User: The target is an Immunity protein 35 domain-containing protein from Nocardia.

Target sequence: MDIHAYPTDARTPVDREEAIRIAAEHLPGEIPETDRHIVEFADGFTVFDVRPLHAPSDRPIPVGGSVHVIDKETGAVSFWPTYPSDLIAAQYALMRESGRLIVEANWPDPD

Starting minibinder sequence: SNYRPEVRAKAFPLETGRGRFSVILWLYPLEGKRKASALIRDDRTGSIREITIVGLSEEEFQKVLRIVQ

Structure prediction before any mutation:
Amino acid sequence: MDIHAYPTDARTPVDREEAIRIAAEHLPGEIPETDRHIVEFADGFTVFDVRPLHAPSDRPIPVGGSVHVIDKETGAVSFWPTYPSDLIAAQYALMRESGRLIVEANWPDPD
Amino acid sequence: SNYRPEVRAKAFPLETGRGRFSVILWLYPLEGKRKASALIRDDRTGSIREITIVGLSEEEFQKVLRIVQ
């Protein structure tokens, strides 16, 4: 399975301050009452948007089920399952190393 | 797929004497290691932490969460 990453206007290499900016400009707008959790790893930054829970659930947060990664070298954004950040970091490194991280020229068309 | 390792997720509110938290707990039903990760949101402040612990049962891990939160 290939992971597709989409371009941003990031200044590279991406640092934490730039990752915060990219998340604000290129990711879906913040849902009310959510907070953004950004974790740096060797190759990038994971971005979680987390909202308060009112009841137990077998579905992880955030709503929508996606975590984003911003790549440090390219500034490109990819979409990941709602996994812990260290698990995403390990999988991300494998995908980059194996050439299965595909940087696209454009974001996909809206449906 | 080979890039989707087996994890089991739970999400729940957690109330302690220090406040209210929203927790995602991931369990790794693998390799004989008792490993769990948690993402913990302080519902009052919006502060978020991640914790990973190895060698505890799920019950023991939840007790640790109540102590540190």
């Amino acid at each position: 399975m290939d992971i597709h990453a989409y371009p941003t206007d990031a200044r590279t290499p991406v640092d934490r301050e730039e990752a915060i900016r990219i998340a604000a400009e290129h990711l879906p707008g913040e849902i009310p009452e959510t907070d953004r959790h950004i974790v740096e790893f060797a190759d990038g930054f994971t971005v979680f948007d987390v909202r308060p829970l009112h009841a137990p659930s077998d579905r992880p947060i955030p709503v929508g089920g996606s975590v984003h990664v911003i790549d440090k070298e390219t500034g490109a954004v990819s979409f990941w399952p709602t996994y812990p950040s260290d698990l995403i970091a390990a999988q991300y490194a494998l995908m980059r190393e194996s050439g299965r991280l595909i940087v696209e020229a454009n974001w996909p068309d809206p449906d | 797929s080979n890039y989707r390792p087996e994890v089991r997720a739970k999400a729940f509110p957690l109330e302690t004497g220090r406040g209210r938290f929203s927790v995602i707990l991931w369990l790794y039903p693998l390799e004989g290691k008792r490993k769990a990760s948690a993402l913990i949101r302080d519902d009052r402040t919006g502060s978020i932490r991640e914790i990973t612990i190895v060698g505890l049962s799920e019950e023991e891990f939840q007790k640790v969460l109540r102590i540190v939160q």

Expert: All structures and binding changes here are computed predictions, not laboratory measurements.

User: What does mutating the binder's asparagine 2 to tyrosine do?

Expert: Asn2 sits in the N-terminal loop, with no lasting target contact. The predicted effect is positive, and this variant becomes the working design. Tyr2 makes no lasting contact either, so direct contacts do not explain the gain.

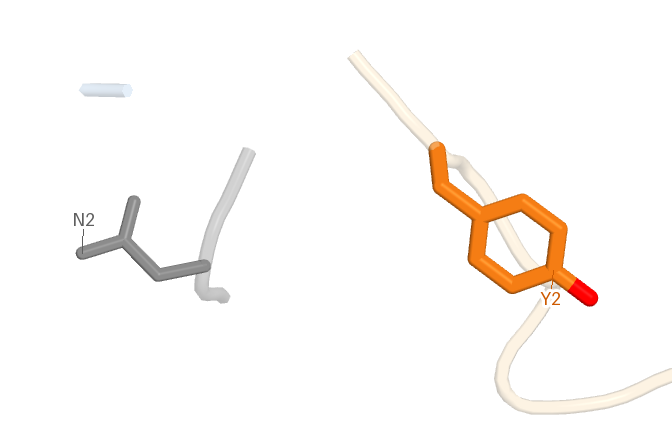
Asparagine 2 to tyrosine, with the old binder laid onto the new pose, the old side chain gray and the new one orange; target residues, blue in other close-ups, are too distant to appear. In every panel, a dashed line is a polar contact in that particular model; the text counts only contacts that most of the models share.

User: What about tryptophan 26 to methionine?

Expert: Trp26, on the binder's second strand, lies against the target's Phe48, Thr82, Tyr83 and Pro84 and hydrogen-bonds to the Thr82 backbone. The mutation is predicted to be strongly deleterious. No reliable bound arrangement emerges, probably because methionine, though hydrophobic, supplies neither the broad ring nor its hydrogen-bond donor.

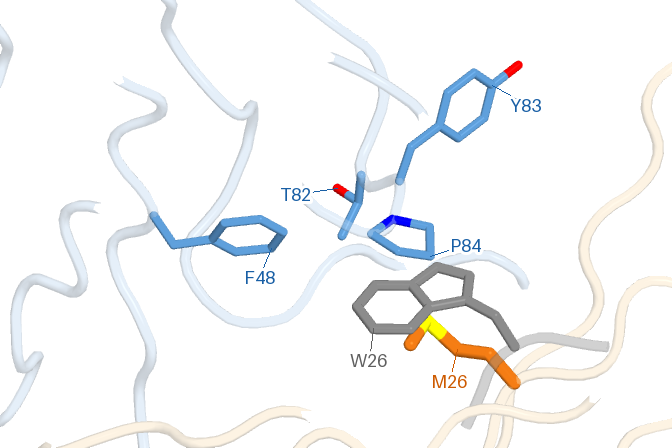
Tryptophan 26 to methionine, laid onto the earlier pose beside target Phe48, Thr82, Tyr83 and Pro84.

User: And tryptophan 26 to threonine?

Expert: This removes the same ring from the target patch around Tyr83. The predicted effect is strongly negative, so Trp26 stays. The binder cannot be placed with confidence; threonine suits a strand but is presumably too short to cover the patch or reach the target's backbone.

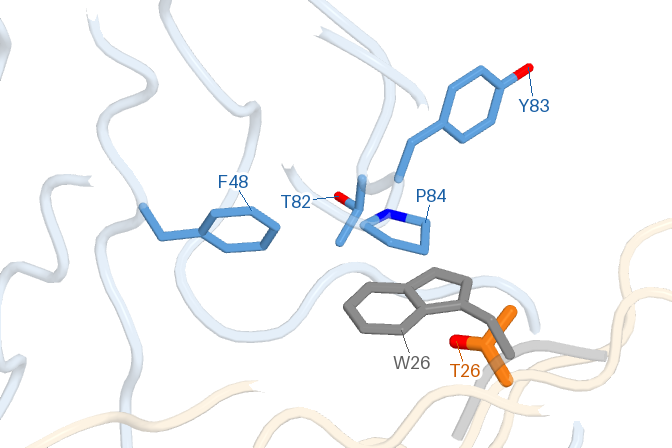
Tryptophan 26 to threonine, laid onto the earlier pose beside target Phe48, Thr82, Tyr83 and Pro84.

User: How does glycine 46 to asparagine fare?

Expert: Gly46, on the binder's fourth strand, only grazes the target's Asp35. This variant is predicted to be deleterious. Asn46 rests against Asp35, and binder Pro13 gains contact with target Leu53, so the contacts leave the loss unexplained. The backbone may prefer a shape that glycine adopts more easily.

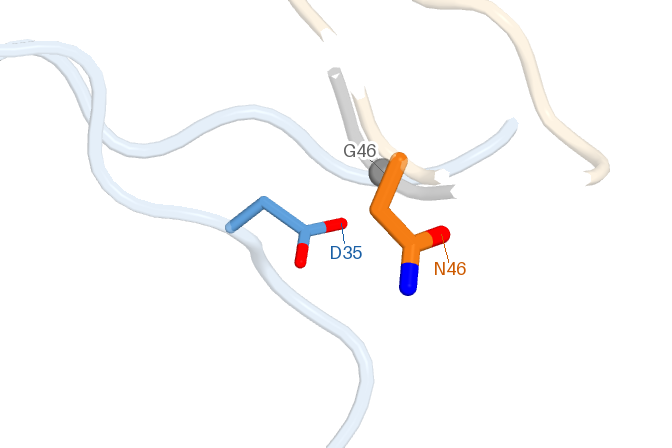
Glycine 46 to asparagine, with target Asp35.

User: What happens with glutamate 50 to histidine?

Expert: Glu50, also on the fourth strand, hydrogen-bonds to the target's His37 and to both the side chain and backbone of its Ser85. The predicted effect is sharply negative. No dependable pose results, likely because a histidine ring cannot reproduce the way a carboxylate accepts these hydrogen bonds.

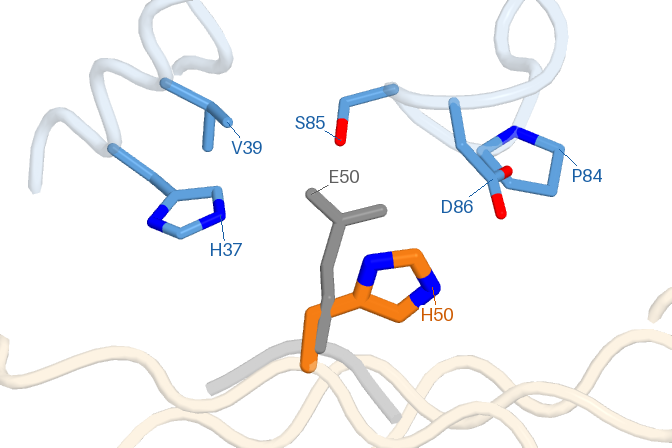
Glutamate 50 to histidine, overlaid on the earlier pose with target His37, Val39, Pro84, Ser85 and Asp86.

User: And glutamate 50 to leucine?

Expert: The same bonds to target His37 and Ser85 are at stake. Leucine is predicted to be highly deleterious, and it leaves the binder's placement uncertain. Its side chain cannot hydrogen-bond, which suggests that bulk alone does not satisfy this polar site.

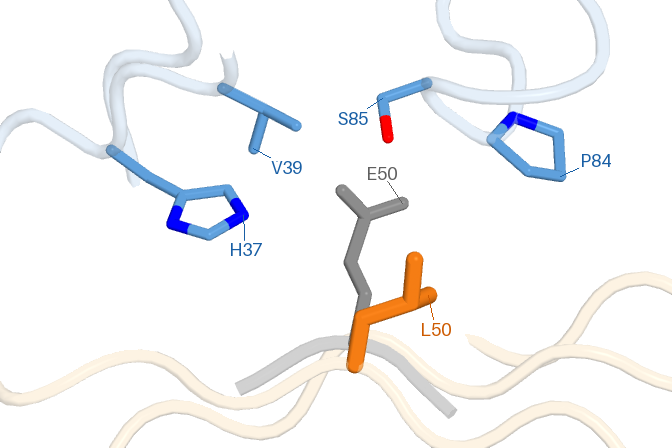
Glutamate 50 to leucine, overlaid on the earlier pose with target His37, Val39, Pro84 and Ser85.

User: What about glutamate 50 to asparagine?

Expert: Here an amide replaces the carboxylate bridging target His37 and Ser85. The predicted effect is again strongly negative, and Glu50 is kept. There is no trustworthy pose to inspect, but together these substitutions suggest that the site needs glutamate's reach, its charge, or both.

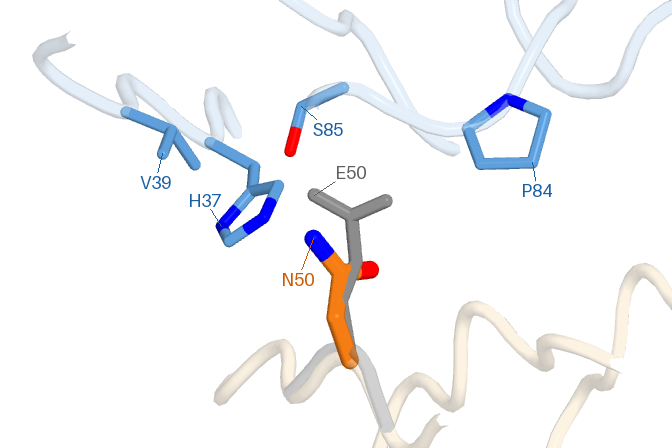
Glutamate 50 to asparagine, overlaid on the earlier pose with target His37, Val39, Pro84 and Ser85.

User: What does tyrosine 3 to leucine do?

Expert: Tyr3, in the N-terminal loop, touches target Gln91, Met95 and Arg100 in the starting design, but has no steady partner in the working design. The mutation is predicted to be beneficial, and Leu3 joins Tyr2 in the working design.

Leu3 nestles against Leu94 and Met95 on a target helix, and its backbone hydrogen-bonds to Gln91. Leucine plausibly fits this hydrophobic surface better than the larger, more polar tyrosine. Other shifts may contribute: binder Pro5, Pro13 and Tyr28 gain contacts with target Leu87, Leu53 and Pro84, respectively, while binder Val7, Ala11 and Phe12 lose theirs with target Leu87, Ser57 and Pro56.

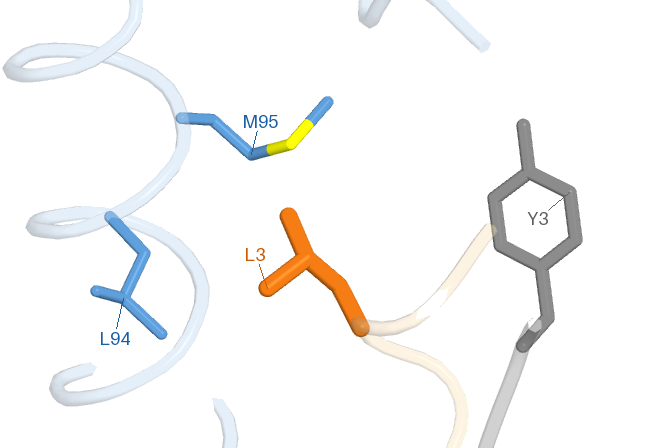
Tyrosine 3 to leucine, with the old binder laid onto the new pose near target Leu94 and Met95.

User: How about serine 1 to methionine?

Expert: Ser1, at the binder's tip, has no persistent target contact. The change is predicted to be neutral and is not carried forward. Met1 reaches target Leu94, but a contact from a presumably mobile chain end may be worth little.

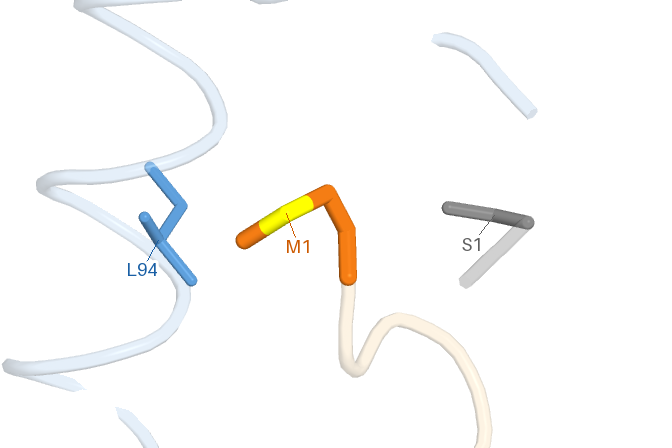
Serine 1 to methionine, with the old binder laid onto the new pose near target Leu94.

User: And arginine 4 to tyrosine?

Expert: Arg4, in the same loop, just brushes the target's Met1 and Gln91. The predicted effect is neutral, so Arg4 remains. Tyr4 leans on target Leu87, while binder Leu3 loses its hold on Gln91, Leu94 and Met95. The gain and losses may cancel.

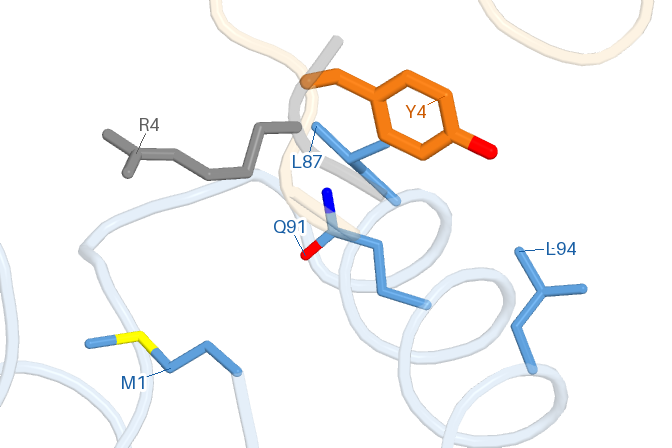
Arginine 4 to tyrosine, with target Met1, Leu87, Gln91 and Leu94.

User: What comes of arginine 41 to histidine?

Expert: Arg41, on the third strand, forms a salt bridge with the target's Asp35, hydrogen-bonds to its Glu33 backbone and touches its Val50 and Pro52. This variant is predicted to be neutral, leaving the working design unchanged. His41 hydrogen-bonds to Asp35 and still meets Val50 and Pro52, while binder Ala9, Ala11 and Phe12 pick up target Pro60, Ser57 and Pro56. These contacts may compensate for the lost salt bridge and Glu33 bond.

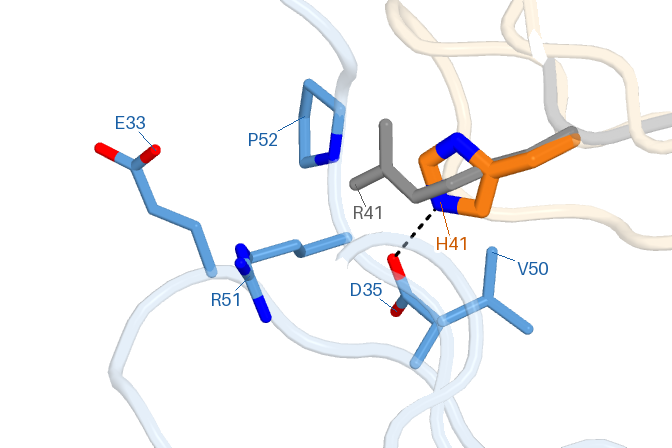
Arginine 41 to histidine, with target Glu33, Asp35, Val50, Arg51 and Pro52.

User: What about phenylalanine 12 to histidine?

Expert: Phe12, on the first strand, only skims target Leu53. The predicted effect is negative. His12 is just as marginal there, though binder Leu3 slips off target Leu94 and Met95. The local contacts offer no clear explanation.

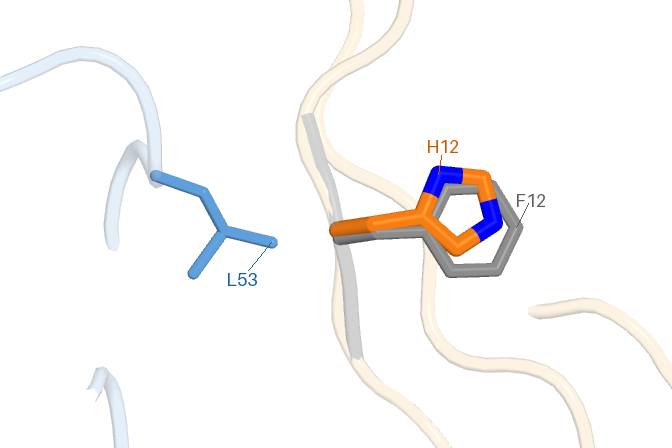
Phenylalanine 12 to histidine, with target Leu53.

User: How does arginine 4 to lysine fare?

Expert: Arg4 has only glancing contact with target Met1 and Gln91. Lysine is predicted to be strongly deleterious, despite preserving the charge. Lys4 hardly reaches Gln91, binder Leu3 loses Gln91 and Leu94, and binder Pro5 leaves target Leu87. The loop may be displaced, but that is at best a partial reason, since the neutral Tyr4 variant also loses Leu3's contacts.

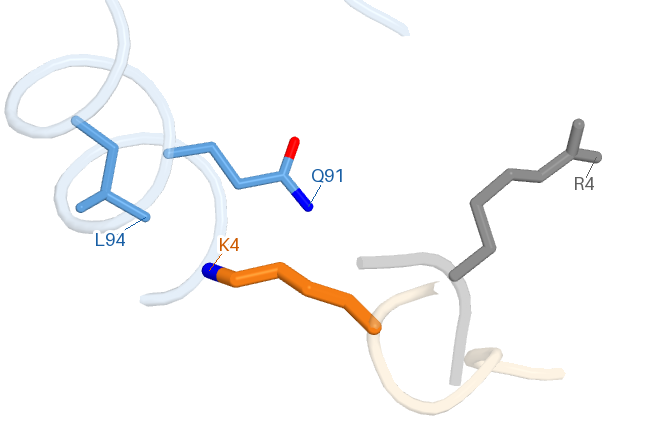
Arginine 4 to lysine, with the old binder laid onto the new pose near target Gln91 and Leu94.

User: And leucine 30 to phenylalanine?

Expert: Leu30, on the second strand, rests on Asp86 and Leu87 of the target helix. Here the predicted effect is negative. Phe30 keeps both and adds target Ala90, but binder Leu3 and Leu39 lose target Leu94 and Val50, and binder Glu50 loses its bond to the Ser85 backbone. The larger ring may nudge the binder out of position.

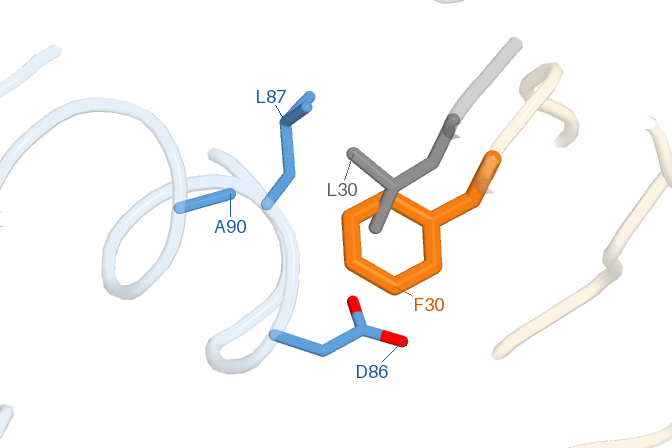
Leucine 30 to phenylalanine, with target Asp86, Leu87 and Ala90.

User: What does tyrosine 28 to leucine do?

Expert: Tyr28, on the same strand, covers target Pro84, Asp86 and Leu87 and hydrogen-bonds to Asp86. The mutation is predicted to be deleterious. Leu28 retains only Pro84, and neighboring Leu30 loses Asp86 and Leu87, although binder Glu50 settles against target Ser85. Leucine probably lacks the length and hydroxyl needed to engage the start of the helix.

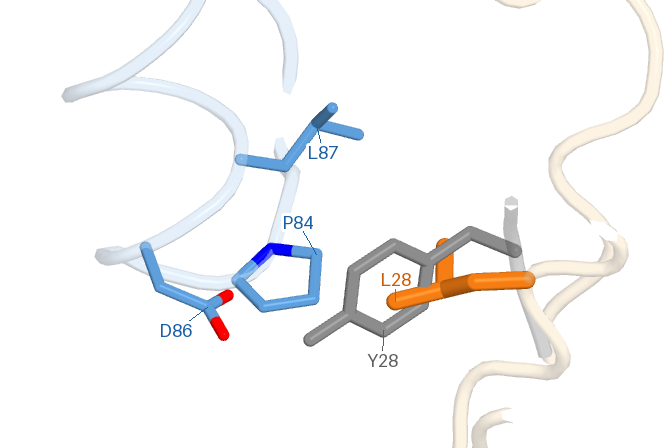
Tyrosine 28 to leucine, with target Pro84, Asp86 and Leu87.

User: What happens with valine 7 to lysine?

Expert: Val7, in the loop before the first strand, sits against target Tyr83. The predicted effect is strongly negative. Lys7 still touches Tyr83, but binder Leu3 parts from target Gln91, Leu94 and Met95. A long, charged side chain likely suits this hydrophobic spot poorly and may unsettle the loop.

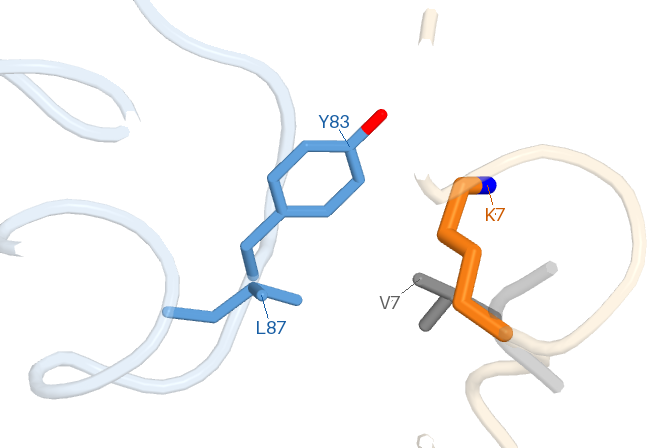
Valine 7 to lysine, with target Tyr83 and Leu87.

User: How about aspartate 43 to asparagine?

Expert: Asp43, in the loop after the third strand, contacts target Pro52. The swap is predicted to be deleterious. Asn43 merely grazes target Pro52 and Leu53, and binder Leu3 loses its helix contacts, though binder Val7 gains target Leu87 and binder Pro13 gains target His54 and Ala55. Because the side chains are similar in size, the charge may be what helps position this loop.

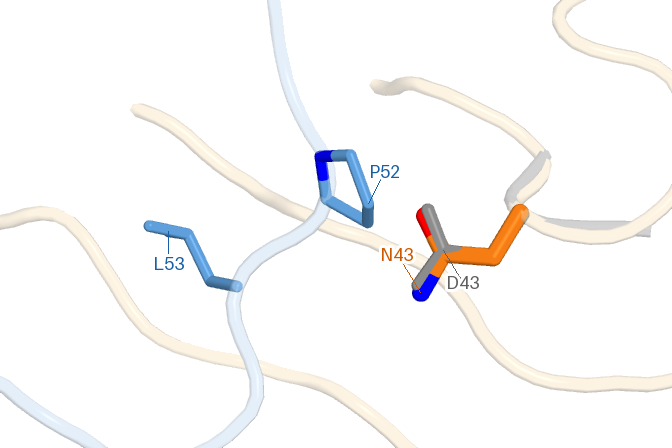
Aspartate 43 to asparagine, with target Pro52 and Leu53.

User: Which design is best overall, and what does this target want from a binder?

Expert: The best carries asparagine 2 to tyrosine and tyrosine 3 to leucine. Their combined predicted effect is strongly positive relative to the start, and the interface is modelled with confidence.

Final sequence: SYLRPEVRAKAFPLETGRGRFSVILWLYPLEGKRKASALIRDDRTGSIREITIVGLSEEEFQKVLRIVQ

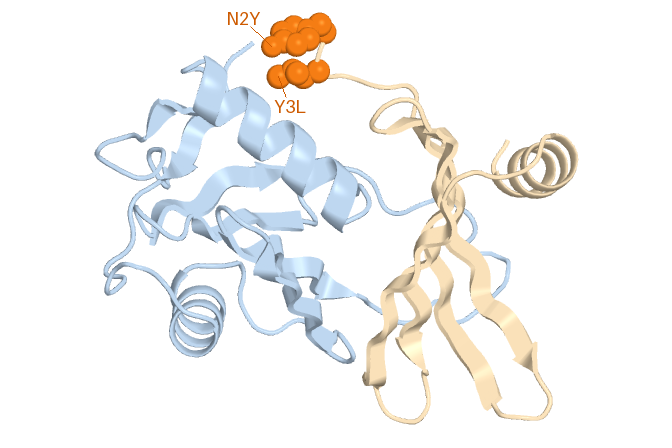
The whole final complex, with the target pale blue, the binder pale orange and the side chains that differ from the start as orange spheres.

The predictions favor a binder anchored by Trp26, whose broad ring covers the target's Phe48 and Thr82 to Pro84 and donates a hydrogen bond, and by Glu50, whose carboxylate engages target His37 and Ser85. Along the target helix, they favor the ring and hydroxyl of binder Tyr28 at Asp86, with moderately sized leucines at binder positions 30 and 3. Compact, nonpolar Val7 suits target Tyr83, and Tyr2 is preferred for reasons the contacts do not reveal. Binder position 41 accepts arginine or histidine as a polar partner for target Asp35.

The predictions argue against replacing the anchors, enlarging Leu30, shortening Tyr28 or putting lysine at binder positions 4 or 7. They also favor keeping the binder's Phe12, Asp43 and Gly46, even though these touch little of the target.